A phenylalanine in a loop of the target, a DUF2018 family protein from Sulfurimonas, lay against all three helices of the starting design, a 90-residue minibinder. Every structure and outcome described here was computed, and no binding was measured.

Target sequence: MAKFEALLEDEDNIFGGTPKSKYWDFHNQVSKDLAEDEFDNIVEKIAVMEAILAESNGIENIDNMIRTYVLENSAEVEHMKKNVYMELASSLLERVND

Starting binder sequence: HKSLSELSKESREALLKAQEKQNHNIVKKNYKRADNKRGQVIDVLGSEKKADAFLDWAKAVADDPDPDPEVVEAAVVALLSVLLAILKAQ

Here is the predicted structure of the unmutated complex.
Amino acid sequence: MAKFEALLEDEDNIFGGTPKSKYWDFHNQVSKDLAEDEFDNIVEKIAVMEAILAESNGIENIDNMIRTYVLENSAEVEHMKKNVYMELASSLLERVND
Amino acid sequence: HKSLSELSKESREALLKAQEKQNHNIVKKNYKRADNKRGQVIDVLGSEKKADAFLDWAKAVADDPDPDPEVVEAAVVALLSVLLAILKAQ
């Protein structure tokens, strides 16, 4: 079953949305300090990934690489983004809950 | 002169499989959190019947040794929805 059947009706709005919208709901619910720290972790990851790409491929224009990949693989990229949003939302939840 | 689009099909398939496993682990972890907060799940879903149905379904997805990736994604979103509602009620 793709969704929890008893809660698929429109009046069960808490289950509506997407991985992206759930991430932003958590982002807006947590303290500003927590949200800023999680964003800094994302920035760190991006910085490290760019360093690895430059080191491994000798590529100076990572933005052009990314744009080309997105244009050629748009459906796959959208799926990857959903997975990343699910990971990020779960990470924020871990920081708030025990 | 290689680009990200020239990554091997095998490498992309491995990444997708790793992401699917990660999502399944997210279901397992958040099912446990929701189950430990059963009283709050009842409160946000409005009845014990709805809470038990939700938790039974989420457990089945968590315990499935080879779940459908689409079902796993649905379970992640549903568990996040419940846990977010619990957080908002605090």

That phenylalanine, F15, was met by the binder's L45, F54, A78, S81 and V82. The binder's third helix also ran past target K22, F26 and M86, while its first helix followed the target from N83 to E94. Each variant was built on the best design so far and compared with it.

## Variant 1: L45E, A53V and S81A

Binder L45 in helix 1 had packed against target I14 and F15, and A53 in helix 2 had grazed target F4. S81 in helix 3 had touched target F15 and hydrogen-bonded to K22 and the I14 backbone.

Binding-wise, this variant was predicted to be severely impaired. No reliable bound arrangement emerged, so its contacts could not be read. Placing a charge against greasy residues and removing a bonding hydroxyl were both plausible costs.

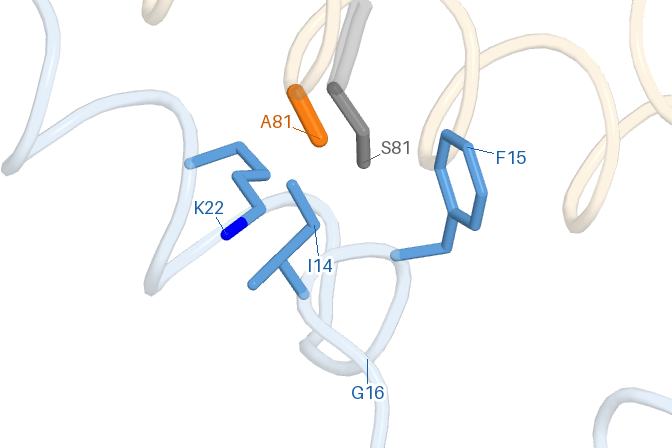
Binder S81A near target I14, F15 and K22, with the old side chain gray, the new one orange and target residues blue. The close-ups each come from a single predicted structure, whose polar contacts are dashed; the discussion ignores those that don't recur across predictions.

## Variant 2: L4W, Q22Y and R33N

Binder L4, in the opening loop, had rested on target Y69. In helix 1, Q22 had hydrogen-bonded to target E87, and R33 had lain against target E94.

The substitutions were roughly neutral for predicted affinity and were dropped. Y22 still packed on target E87, while W4 and N33 only brushed target N57 and N97. The original contacts may have mattered little, or new ones elsewhere compensated.

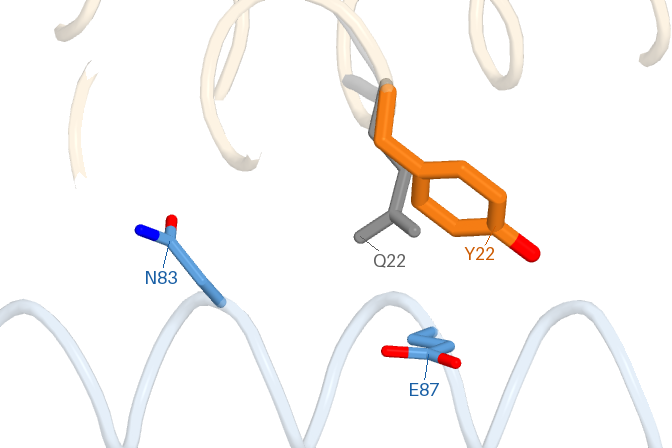
Binder Q22Y beside target N83 and E87.

## Variant 3: N23T, I26L and L45F

In binder helix 1, N23 had hydrogen-bonded to target N83 and touched M86, I26 had met target S90, and L45 had covered target I14 and F15.

The computed consequence for complex formation was little difference, and the starting design stayed. T23 kept the same partners, L26 shifted to target M86 and E87, and F45 met target E11 and F15. Each replacement preserved the polar or greasy character of its position, which probably explained the tolerance.

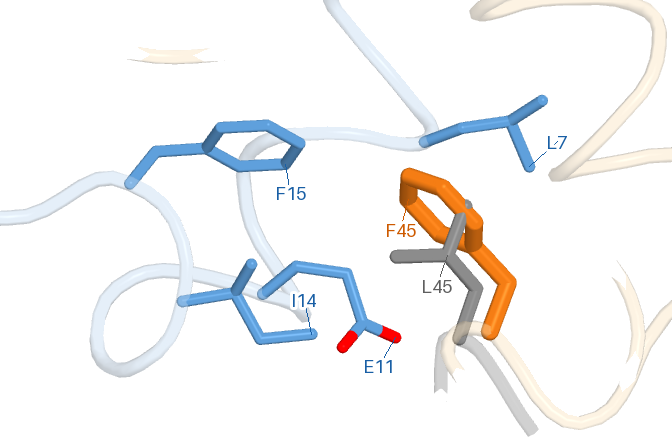
Binder L45F among target L7, E11, I14 and F15.

## Variant 4: A78G

Binder A78 in helix 3 had packed against target F15. Modeling suggested that, upon A78G, the binder retained its affinity, and the change was set aside. Glycine scarcely reached the ring, so the lost methyl group seemed a minor part of the surrounding cluster.

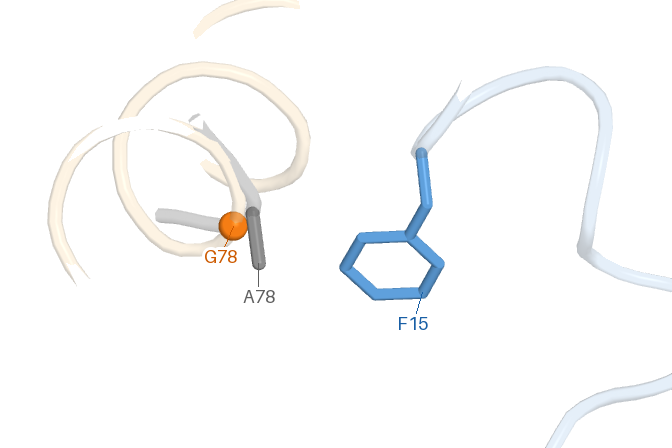
Binder A78G next to target F15.

## Variant 5: S5K

Binder S5, in the opening loop, had made no lasting contact with the target. S5K probably made no difference to modeled binding and was not kept. The lysine likewise found no steady partner.

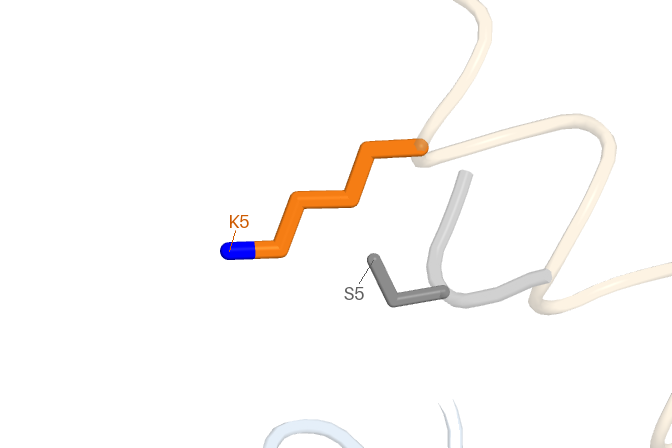
Binder S5K, with the old binder overlaid on the new pose and no target residue close enough to draw.

## Variant 6: L87I

Binder L87, late in helix 3, had touched target F26, Q29 and V96. Binding-wise, the L87I variant was predicted to be essentially unchanged, and leucine stayed. Isoleucine lost target F26 but kept Q29 and V96, suggesting that either hydrophobic shape could serve.

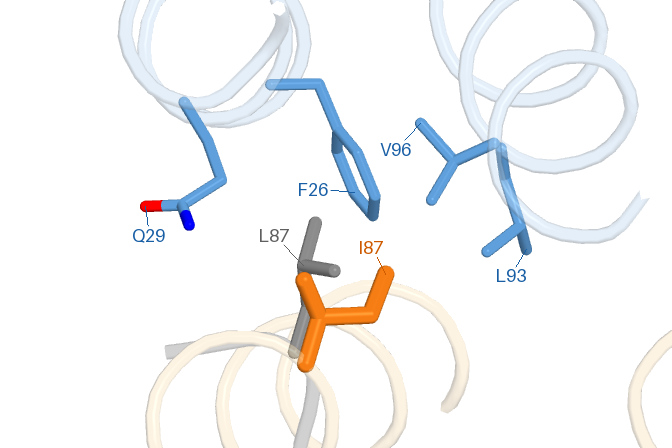
Binder L87I among target F26, Q29 and V96.

## Variant 7: W57I, L80E and S81L

Binder W57 in helix 2 had packed on target F4, and L80 in helix 3 on target F26 and A89. S81 had bonded to target K22 and the I14 backbone.

The substitutions sharply reduced predicted affinity. I57 touched target K3 and F4. E80 bonded to the target's S90 backbone but put a carboxylate against F26, and L81 packed on target I14, F15 and K22 without the serine's hydrogen bonds. A poorly solvated charge and lost polar pairing were likely costs, though no change was tested alone.

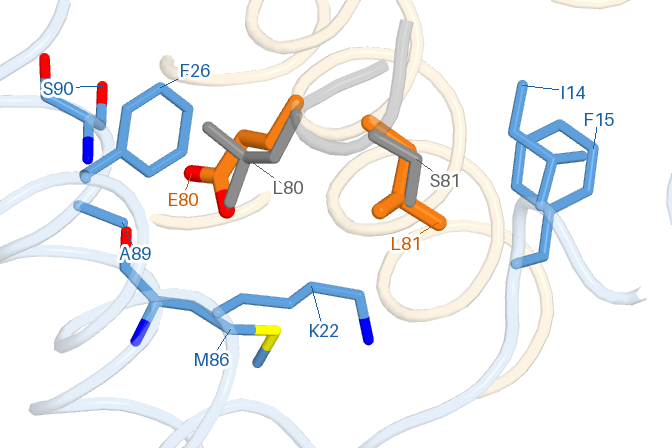
Binder L80E and S81L with target I14, F15, K22, F26, A89 and S90.

## Variant 8: S5D

Binder S5, with no steady target partner, was next replaced by an acid. The computed effect on complex formation was negligible, and serine stayed. Aspartate, like lysine, formed no lasting contact, so charge appeared unimportant here.

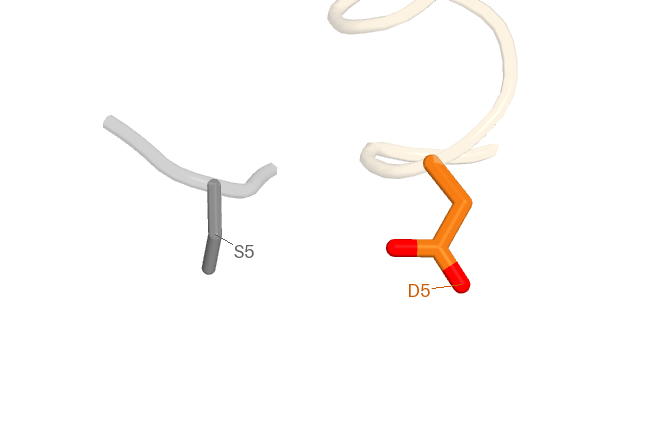
Binder S5D, with the old binder superposed on the new pose and no target residue near enough to show.

## Variant 9: K50M, F54M and L84D

In binder helix 2, K50 had touched target L7, and F54 had met target F4 and F15. L84 in helix 3 had packed on target D25 and F26.

Modeling suggested that the binder lost affinity upon these changes. Both methionines kept the old partners, and M50 added target F4. D84 hydrogen-bonded to target Q29 but sat against F26 and close to the negative D25. Repulsion was a likely explanation, although losing the aromatic ring of binder F54 could also have contributed.

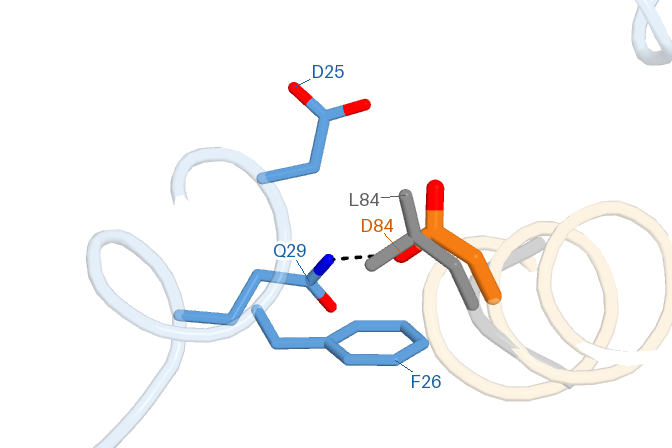
Binder L84D beside target D25, F26 and Q29.

## Variant 10: N30L

Binder N30 in helix 1 had only skimmed target S90 and L93. N30L probably improved binding, according to the prediction, and this variant became the best design so far.

The leucine itself barely reached target L93, so direct packing did not explain the gain. One helical turn away, however, binder R33 left target E94 to pack on L93 and hydrogen-bond to its backbone. Leucine favors helices more than asparagine does and may have steadied this stretch.

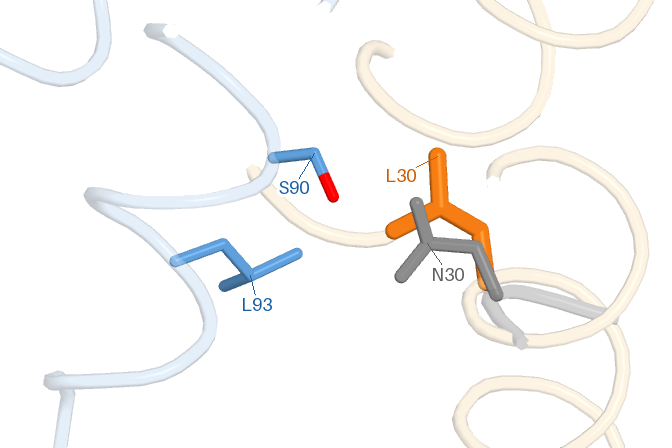
Binder N30L near target S90 and L93.

## Variant 11: L16I

Binder L16 in helix 1 now rested on target H79. Binding-wise, the L16I variant was computed to be about the same, and it was not carried forward. Isoleucine touched target M80 as well as H79, but the extra contact brought no evident benefit.

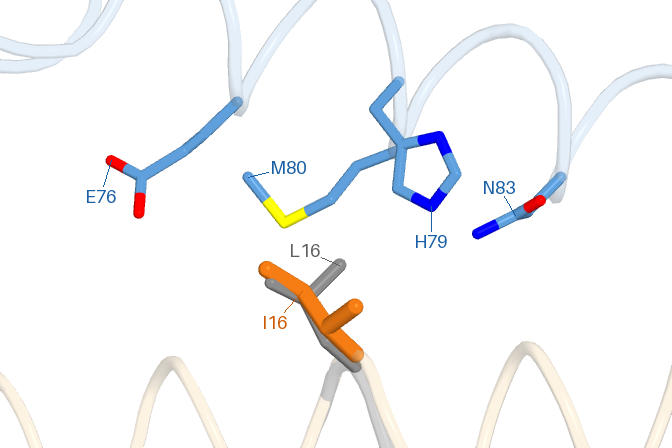
Binder L16I beside target H79 and M80.

## Variant 12: R33L, V44W and V76I

Binder R33 had bonded to the backbone of target L93 and V96 and formed a salt bridge with D98. V44 in helix 1 had grazed target I14, and V76 in helix 3 had packed on target M86.

The substitutions reduced predicted affinity. L33 kept only packing on target L93, and I76 stayed on M86. W44 pressed on target I14, while binder S81 lost its bond to that residue's backbone. Either the arginine's missing polar links or crowding by tryptophan could have been responsible.

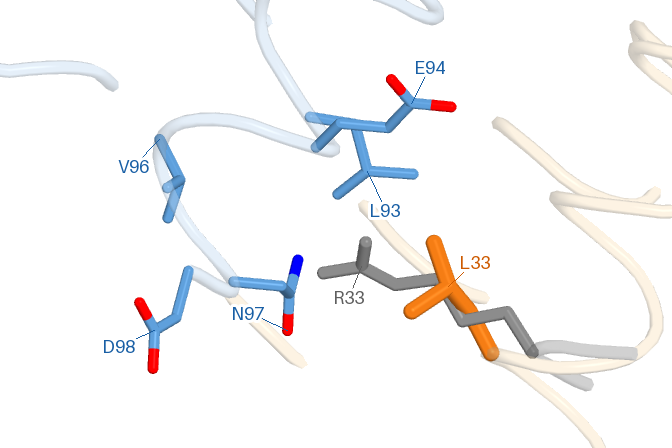
Binder R33L near target L93, V96 and D98.

## Variant 13: R12L, E20D and N23T

In binder helix 1, R12 had touched target Y69 and formed a salt bridge with E76, while E20 had lacked a steady partner. N23 had bonded to target N83 and touched M86.

The computed consequence for complex formation was a gain, and all three changes joined N30L in the best design so far. L12 packed on target N73, E76 and M80, the shorter acid D20 hydrogen-bonded to target H79 and N83, and T23 preserved the asparagine's contacts. Binder Q19 also gained a bond to the target's M80 backbone, while Q22 let go of target E87. Helix 1 seemingly fitted better, but the credit belonged to the set.

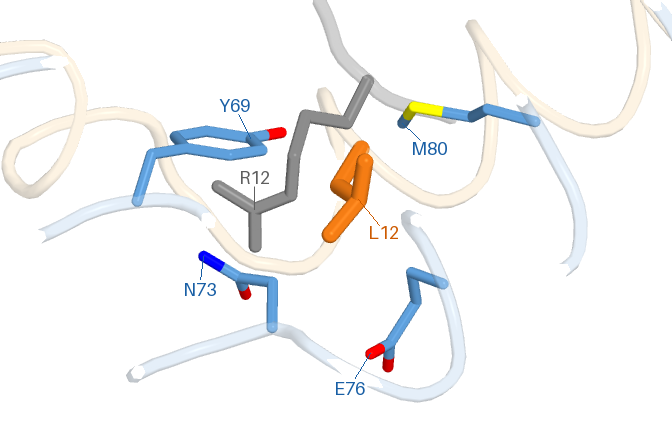
Binder R12L among target Y69, N73, E76 and M80.

## Variant 14: W57Y

Binder W57 in helix 2 had lain against target F4. Modeling suggested that the binder held its affinity upon W57Y, and tryptophan stayed. Tyrosine made the same contact, so a smaller aromatic ring apparently sufficed.

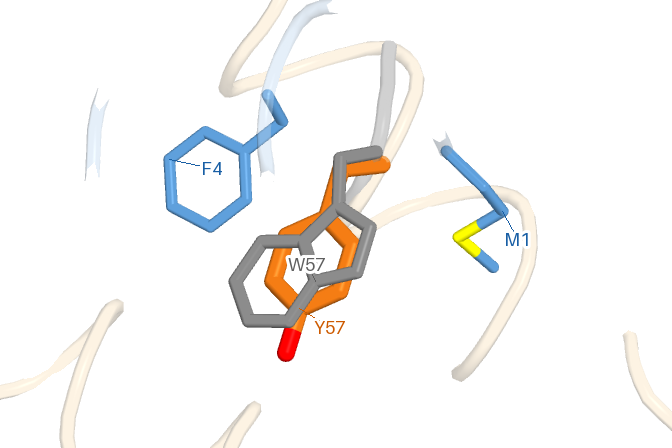
Binder W57Y next to target M1 and F4.

## Variant 15: K29H, R33M and S81E

Binder K29 in helix 1 had formed a salt bridge with target E94. R33 had held target L93, V96 and D98, and S81 had bonded to target K22 and the I14 backbone.

Together, these changes probably impaired binding in the model. H29 hydrogen-bonded to target E94, while M33 merely packed on L93. E81 paired with target K22 but lost the backbone bond and approached the like-charged D25. The new salt bridge apparently could not offset the combined losses.

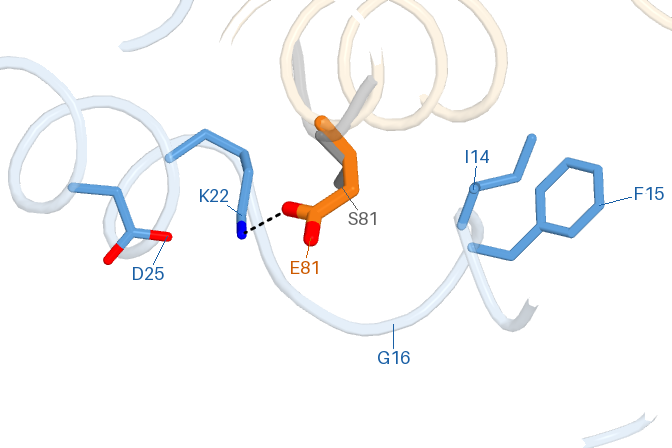
Binder S81E among target I14, F15, K22 and D25.

## Variant 16: K49E

Binder K49 in helix 2 had no persistent target contact. Binding-wise, the K49E variant was predicted to be unchanged, and it was set aside. The glutamate also stayed free of the target, which probably made the charge reversal harmless.

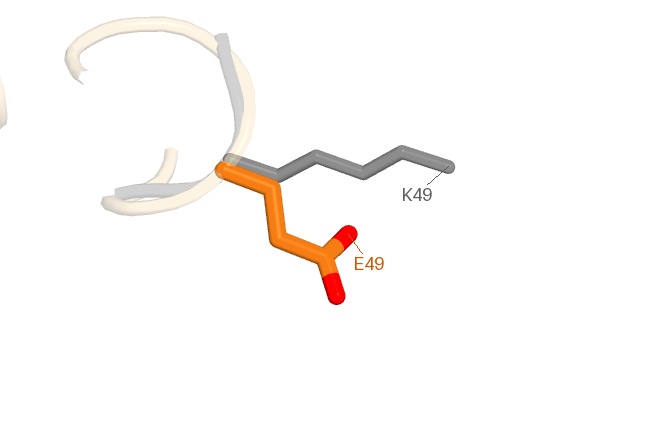
Binder K49E, with no target residue close enough to draw.

## Variant 17: E73W

Binder E73 in helix 3 had packed on target P19, K82 and M86 and formed a salt bridge with K82. The E73W substitution lowered predicted affinity.

Tryptophan touched target H79, K82 and M86 and bonded to N83, but the salt bridge vanished. Binder Q19 also lost its bonds to target N83 and the M80 backbone. The bulky ring seemed both to sacrifice a charge pair and to disturb neighboring hydrogen bonds.

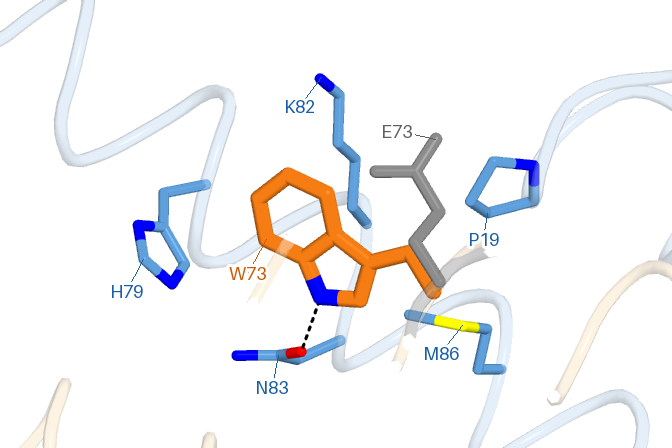
Binder E73W among target P19, H79, K82, N83 and M86.

## What the target wanted

The best design overall was variant 13, carrying R12L, E20D, N23T and N30L. Its interface was modeled with confidence, and its predicted binding was far better than that of the starting design.

Final binder sequence: HKSLSELSKESLEALLKAQDKQTHNIVKKLYKRADNKRGQVIDVLGSEKKADAFLDWAKAVADDPDPDPEVVEAAVVALLSVLLAILKAQ

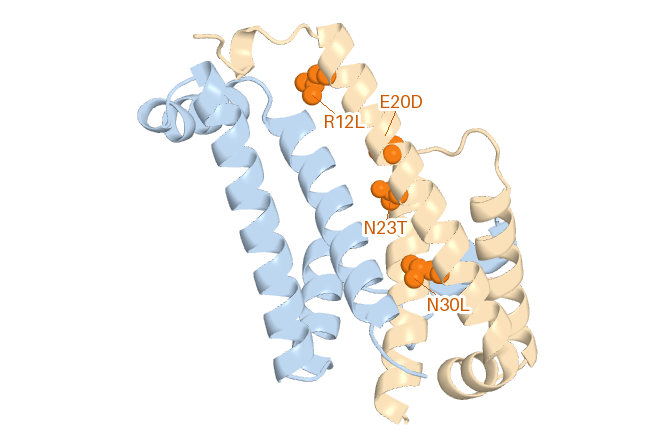
The final complex, with the target pale blue, the binder pale orange and side chains that differ from the start as orange spheres.

The predictions favored hydrophobic cover for the target's aromatic residues: binder L45, F54 and V82 around F15, an aromatic at binder position 57 against F4, and L80, L84 and L87 along F26. They also favored the small hydroxyl-bearing S81, bonded to target K22 and the I14 backbone. Every variant replacing it fared worse, though each carried other changes.

Along binder helix 1, the favored pattern was leucine at 12 against target M80, leucine at 30 near target L93, and polar Q19, D20 and T23 around target N83. Binder K29, R33 and E73 supplied opposite charges for target E94, D98 and K82, although R33 had seemed replaceable before N30L. Binder positions 5 and 49 tolerated either charge.

The clearest single change to avoid was tryptophan in place of binder E73. With less certainty, because they came in groups, the predictions also argued against acids at binder positions 45, 80, 81 and 84, where they would face the target's hydrophobic surface or its negative D25.